Engineer: What surface does the binder cover on this target, a barnase inhibitor from Betaproteobacteria?

The target sequence, possibly one domain of the protein: MKTVTLDGAAVKDEPSFHAECQRVFGFPTFYGGNMSAWVDCMGYLDEPDAGMSAVSVQLGEILVLEVKSADAFKSAAPSLWLAFLECVAFVNWRRVEAGARPILAVSAYA

The starting binder, a 70-residue miniprotein: SSSSRPVYLIIILKGNILTVDIYTLENDELVYEETVTFDIEELEEETIKVENFTFSKENLKKLAALYNRR

Analyst: It covers the target's strand from L104 to Y109 and the neighboring helical face, including W81, L85, E86, A89 and W93. The binder's first strand pairs with that target strand, while its fifth strand and its helix lie against the helical face. The structures and binding effects, however plausible, are all computed rather than measured.

Engineer: The first trial is P6Q in the binder. Is binding gained or reduced?

Analyst: Gained, by prediction. In the loop before the first strand, proline only grazes the target's S107, whereas glutamine hydrogen-bonds to it. That bond may help, as may freeing the backbone from proline's ring, and this trial cannot separate the two. Q6 is carried forward in the running best.

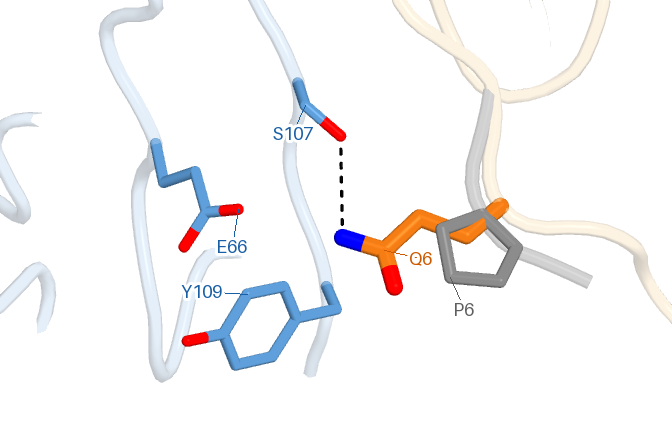
P6Q beside target residues E66, S107 and Y109, with the old side chain gray, the new one orange and the target's residues blue. The close-ups each come from a single predicted structure, whose polar contacts are dashed; the discussion ignores those that don't recur across predictions.

Engineer: After T54S, does the binder attach better than the running best?

Analyst: No, it is predicted to attach about as before. Threonine and serine at this fifth-strand position both just brush the target's L82 and L85, so the missing methyl group probably contributes little. The binder's I10 picks up contact with the target's I62, but T54 stays.

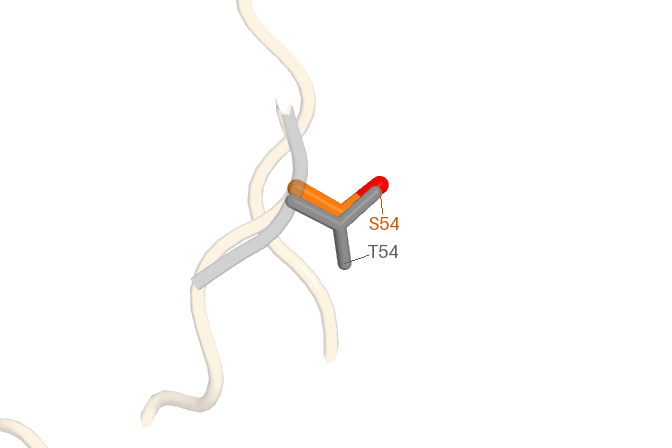
T54S, with no target residue near enough to be drawn.

Engineer: Does the L13K variant hold the target more tightly?

Analyst: Seemingly not; its predicted grip stays similar. Leucine in the first strand makes only glancing contact with the target's A89 and W93, and so does lysine. The side chain is probably exposed enough to tolerate a charge. L13 stays.

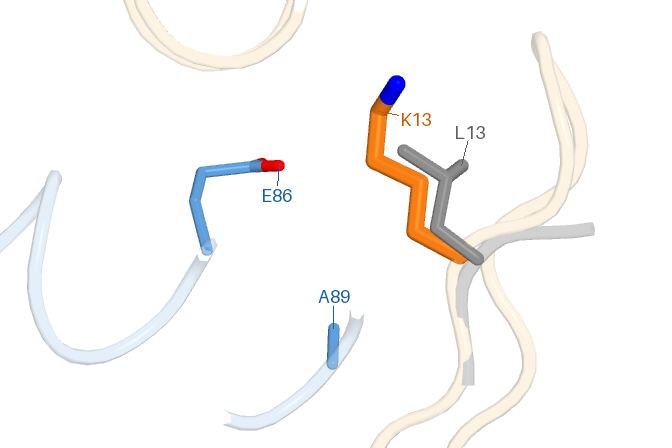
L13K near target residues E86 and A89.

Engineer: Is N52D a neutral substitution as far as binding goes?

Analyst: Yes, it is predicted to be neutral. This loop asparagine hydrogen-bonds to the backbone of the target's A108, while aspartate loses that bond and only skims the target's K74. Meanwhile the binder's Q6 bonds to the A108 backbone and its I10 meets the target's I62, which may compensate. N52 stays.

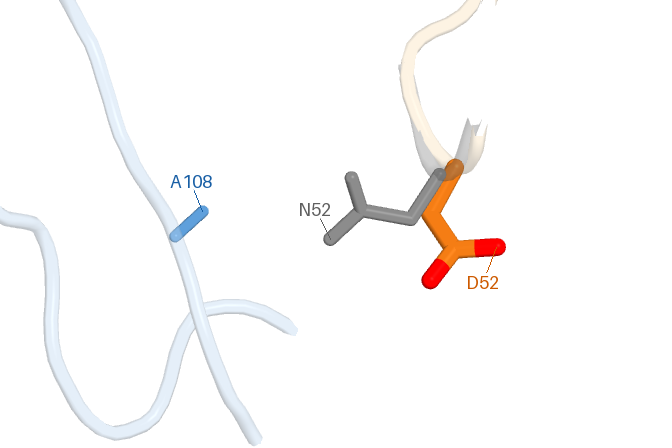
N52D beside target residue A108.

Engineer: Is binding gained or reduced with D28T?

Analyst: Neither; computed binding is essentially unchanged. Both residues sit in a binder loop that scarcely reaches the target's M1, so the negative charge seems to matter little there. D28 stays.

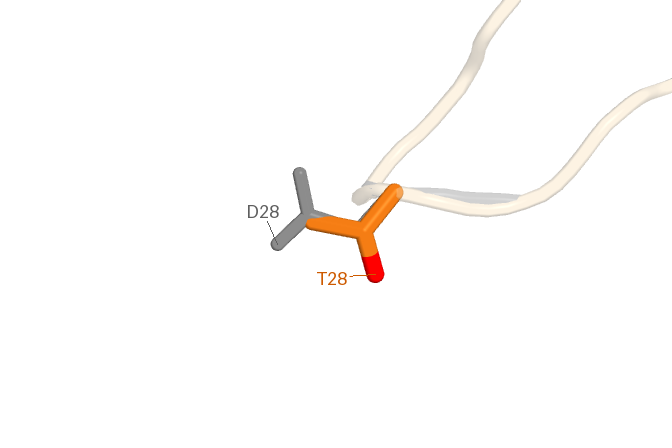
D28T, with no target residue within drawing range.

Engineer: Does L63M make the binder attach better?

Analyst: No, about as before in the prediction. From the binder's helix, leucine rests against the target's E86 and F90. Methionine, also nonpolar but more flexible, keeps only the E86 contact, apparently at little cost. L63 stays.

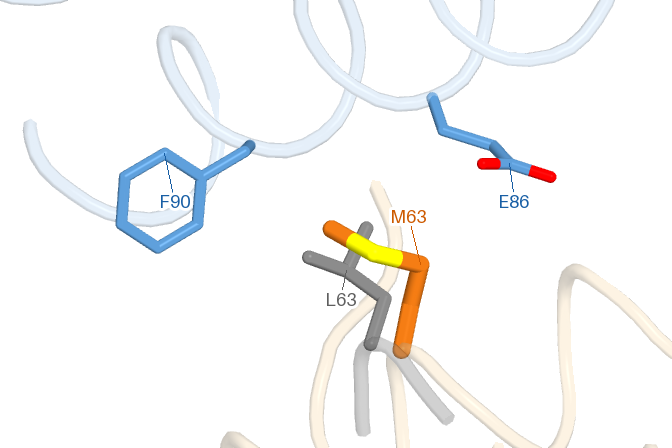
L63M with target residues E86 and F90.

Engineer: Does the Q6N variant hold on more tightly?

Analyst: Seemingly not; its predicted grip loosens. Glutamine hydrogen-bonds to the target's S107, but asparagine, one carbon shorter, makes no lasting contact with the target. That need not mean the bond is essential, since asparagine may also suit this loop's conformation less well. Q6 stays.

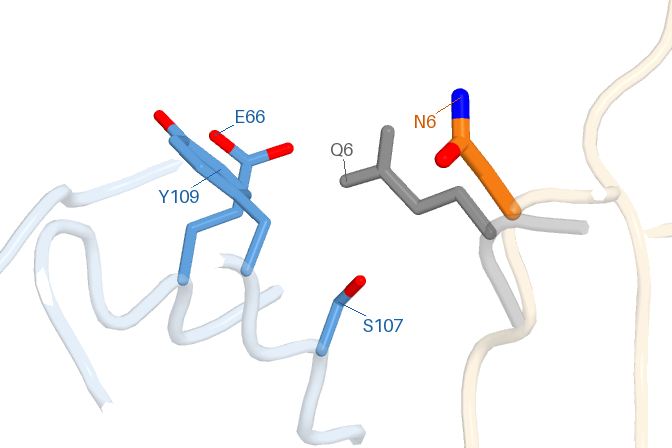
Q6N near target residues E66, S107 and Y109.

Engineer: Is L9M a neutral change?

Analyst: No, it is predicted to be detrimental. Both residues make the backbone hydrogen bond that pairs the binder's first strand with the target's V106, so the contacts don't explain the loss. Leucine's particular shape may help hold the strand in place. L9 stays.

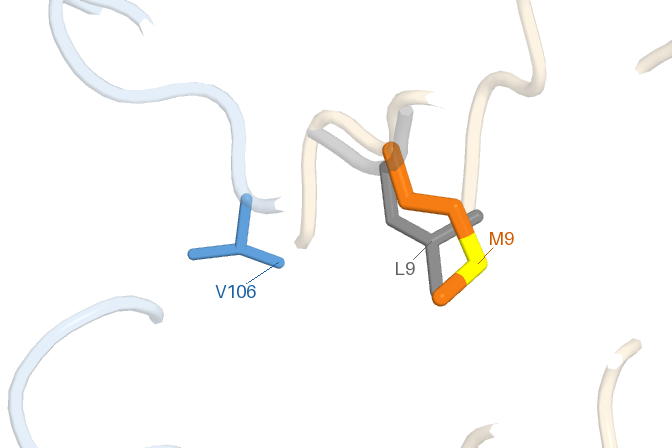
L9M opposite target residue V106.

Engineer: Is binding gained or reduced with Y8Q?

Analyst: Greatly reduced, by prediction. The first-strand tyrosine lies against the target's V64 and S107. Glutamine still touches S107 and hydrogen-bonds to it, but loses V64, and the binder's N52 loses its bond to the target's A108. New contacts from the binder's Q6 and T54, to the target's E66 and L82 respectively, don't rescue it. I infer that the broad aromatic ring covers this patch better than a slim amide. Y8 stays.

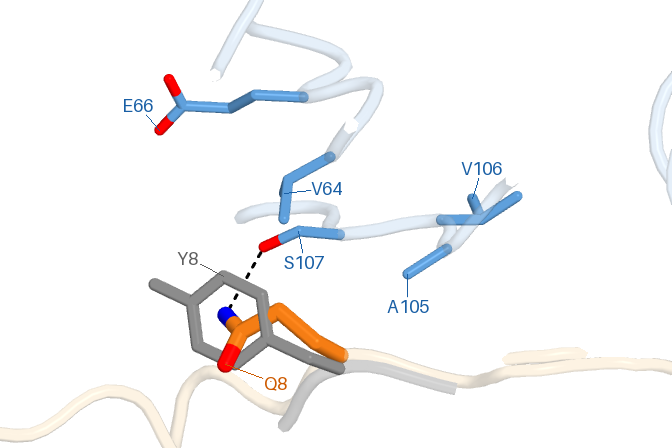
Y8Q with target residues V64, E66, A105, V106 and S107.

Engineer: Does the binder attach better after L30V?

Analyst: No, it is predicted to attach far less well. Valine in the third strand still touches the target's M1, as leucine does, but the binder's L25 loses its own M1 contact. The binder's Q6 gains a bond to the target's E66, and its I10 meets the target's I62. The shorter side chain may disturb the nonpolar cluster around M1, though the contacts hardly explain so large a loss. L30 stays.

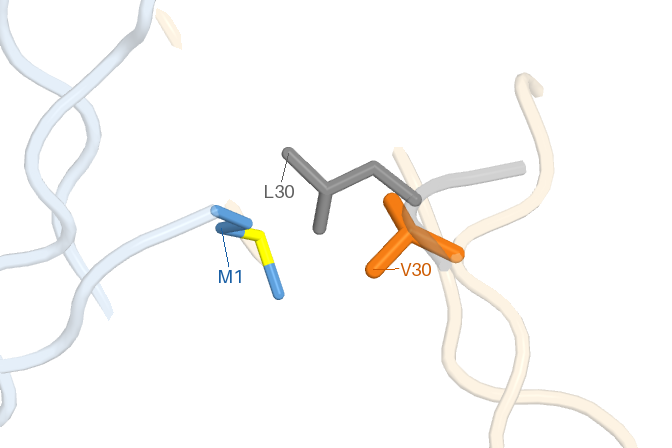
L30V beside target residue M1.

Engineer: Does the L13Y variant hold the target more tightly?

Analyst: Seemingly not; the modelled grip is similar. Like leucine and lysine, tyrosine only grazes the target's A89 and W93. The ring apparently finds no extra surface to cover. L13 stays.

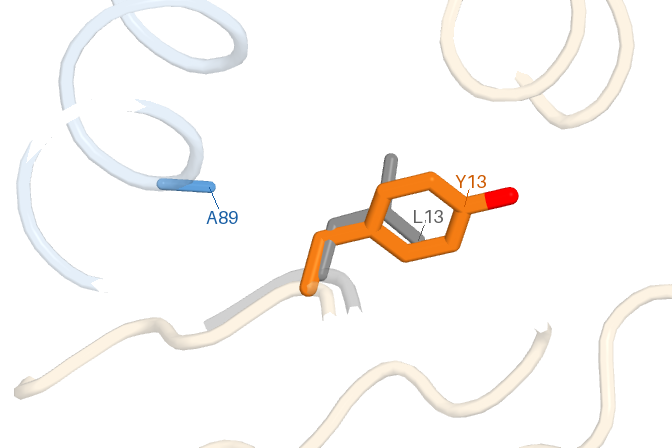
L13Y near target residue A89.

Engineer: Is F53P neutral for binding?

Analyst: No, it is predicted to be severely detrimental. From the fifth strand, phenylalanine nestles between the target's helical W81 and L85 and its strand residues V106, S107 and A108. With proline, no reliable bound arrangement emerges. Proline removes both the aromatic ring and a backbone hydrogen-bond donor, so lost packing, a distorted strand or both could be responsible. F53 stays.

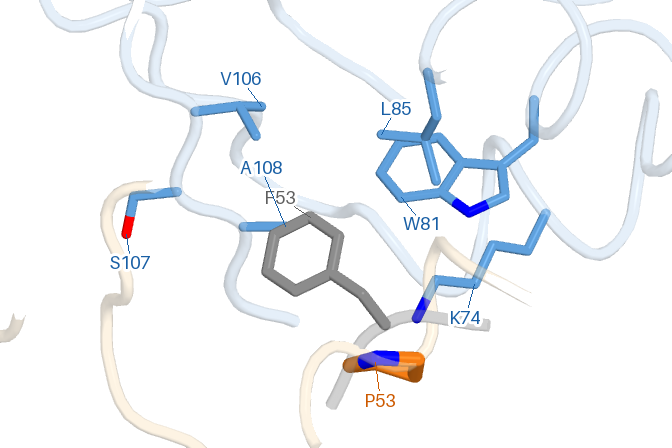
F53P laid onto the earlier design's pose, with target residues K74, W81, L85, V106, S107 and A108.

Engineer: Is binding gained or reduced with L60N?

Analyst: Neither; it is predicted to stay about level. Leucine in the binder's helix only brushes the target's E86, while the asparagine variant makes a backbone hydrogen bond to it. The binder's Y67 also reaches the target's V39. Neither addition brings a clear benefit, so L60 stays.

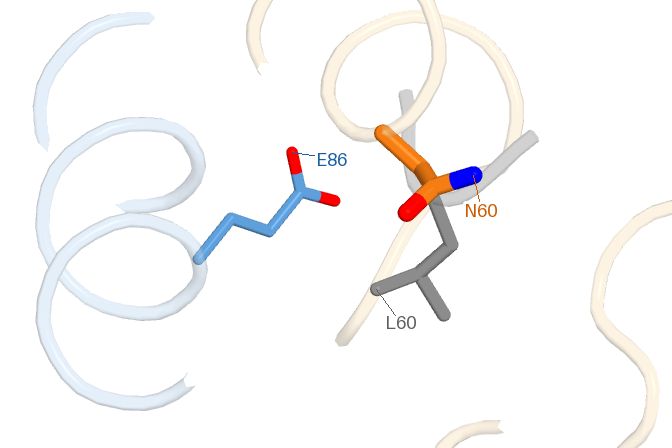
L60N near target residue E86.

Engineer: Does L60I make the binder attach better?

Analyst: No, predicted attachment is much as before. Isoleucine gives up leucine's faint touch on the target's E86, and the binder's I11 loses contact with the target's V106. Since polar and nonpolar replacements both pass, position 60 looks peripheral. L60 stays.

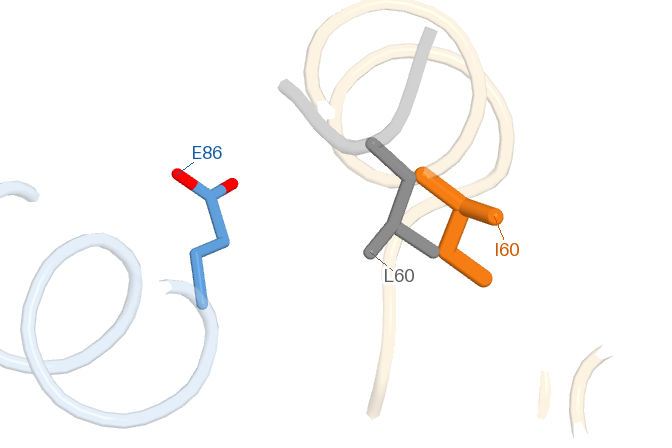
L60I near target residue E86.

Engineer: Does the I11Y variant hold on more tightly?

Analyst: Seemingly yes, and the predicted gain is large. The first-strand isoleucine touches the target's A89 and V106 and makes a backbone hydrogen bond to its N92. Tyrosine keeps all that, extends to the target's L85 and V88, and hydrogen-bonds to the L85 backbone. It probably fills the space between helix and strand more fully, with a partner for its hydroxyl. The binder's I10 and I12 also gain contacts with the target's I62 and V96 respectively, while its K14 leaves the target's W93. Y11 joins Q6 in the running best.

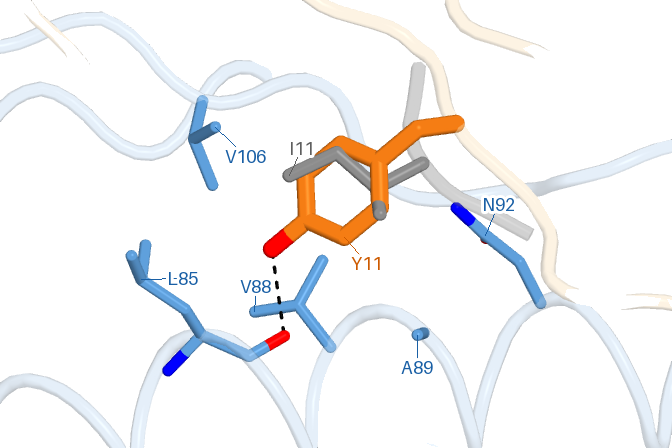
I11Y among target residues L85, V88, A89, N92 and V106.

Engineer: Is L9A a neutral substitution?

Analyst: No, it is predicted to be very detrimental. The backbone bond to the target's V106 survives, but the binder's Y8, F53 and L63 lose contacts with the target's E66, W81 and F90 respectively. Only the binder's K14 gains one, with the target's W93. Such scattered losses suggest that leucine supports the shape of the binding face. L9 stays.

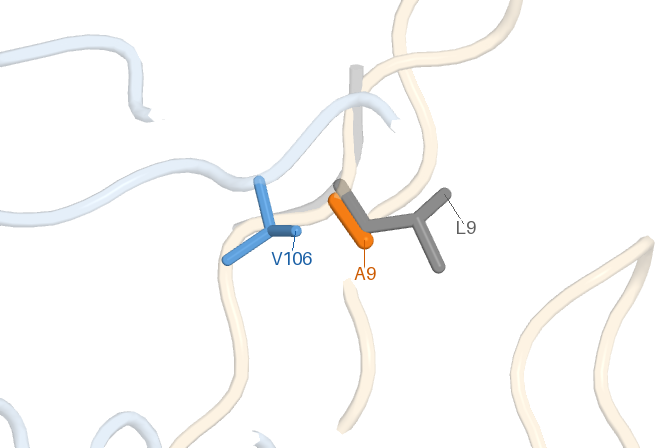
L9A opposite target residue V106.

Engineer: Is binding gained or reduced with L9W?

Analyst: Sharply reduced, by prediction. Where leucine pairs with the target's V106 through its backbone, the tryptophan variant has no dependable pose to inspect. With smaller, more flexible and bulkier residues all faring worse, I infer that this position needs a close fit to leucine's size and shape. L9 stays.

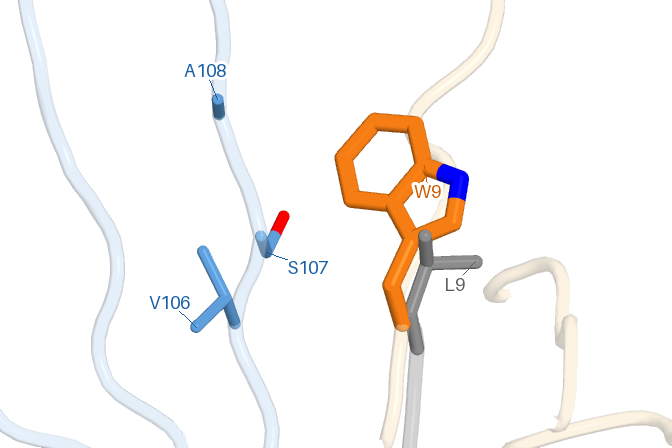
L9W with target residues V106, S107 and A108.

Engineer: After N52R, does the binder attach better?

Analyst: No, it is predicted to attach less well. Arginine trades the hydrogen bond to the target's A108 backbone for fleeting contact with the target's D71, K74 and A108 through A110, while the binder's I12 gains the target's P102. Aspartate loses that bond without a clear penalty, so arginine's length or its positive charge near K74 may be the difficulty. N52 stays.

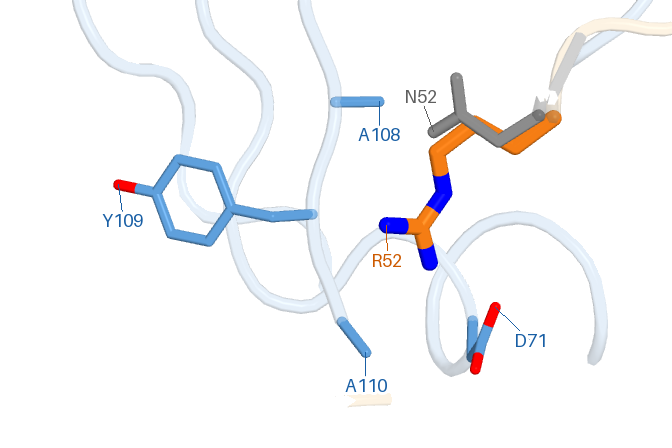
N52R with target residues D71, A108, Y109 and A110.

Engineer: Does the Q6A variant hold the target more tightly?

Analyst: Seemingly not; its predicted grip stays similar. Glutamine bonds to the target's S107 and lies against its Y109, whereas alanine makes no steady contact. Those interactions therefore look dispensable, at least with Y11 present. The poorer showing of proline and asparagine may instead reflect their backbone preferences, though both are judged without Y11. Q6 stays.

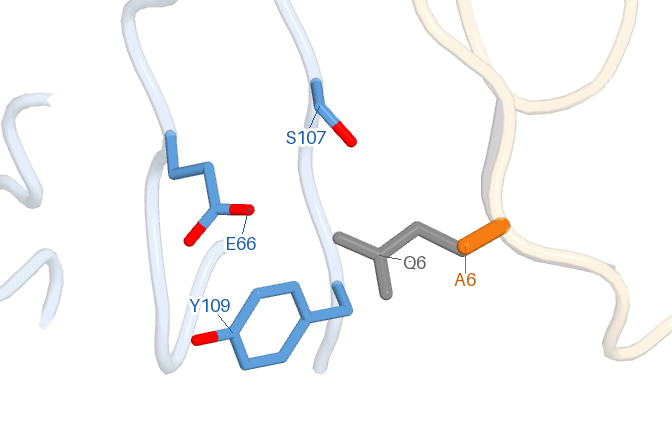
Q6A near target residues E66, S107 and Y109.

Engineer: Which design is best overall?

Analyst: The one carrying P6Q and I11Y. It is predicted to bind far better than the starting design, with a confidently modelled interface.

Its sequence: SSSSRQVYLIYILKGNILTVDIYTLENDELVYEETVTFDIEELEEETIKVENFTFSKENLKKLAALYNRR

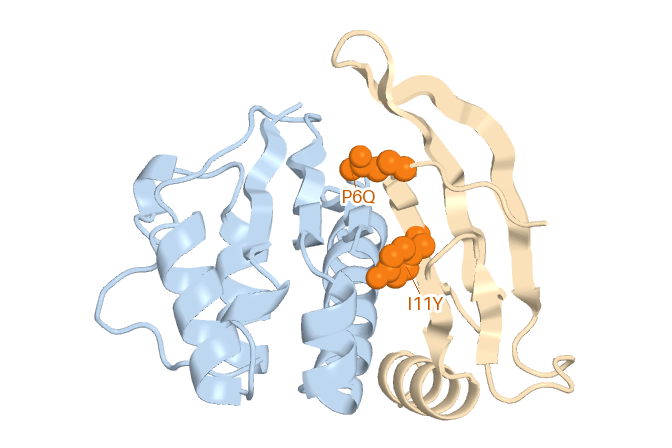
The whole final complex, with the target pale blue, the binder pale orange and the side chains that differ from the start as orange spheres.

Engineer: So what does this target want from a binder?

Analyst: The predictions favor a strand paired with the target's V106, with leucine at binder position 9, and aromatic side chains to cover the surrounding surface. The binder's Y8 lies over the target's V64 and S107, while its Y11 and F53 fit between the target's helix and strand around L85 and V106. Y11 adds a hydrogen bond to the L85 backbone. Leucine is also preferred to valine at binder position 30, beside the target's M1.

Binder position 6 accepts glutamine or alanine, and position 52 asparagine or aspartate. Positions 13, 28, 54, 60 and 63 tolerate the substitutions tried without a clear gain. The predictions argue against replacing L9, swapping Y8 for glutamine, shortening L30, or placing proline at 53, arginine at 52, or proline or asparagine at 6. They also caution against trading nonpolar packing for a hydrogen bond, since the largest computed gain adds both together.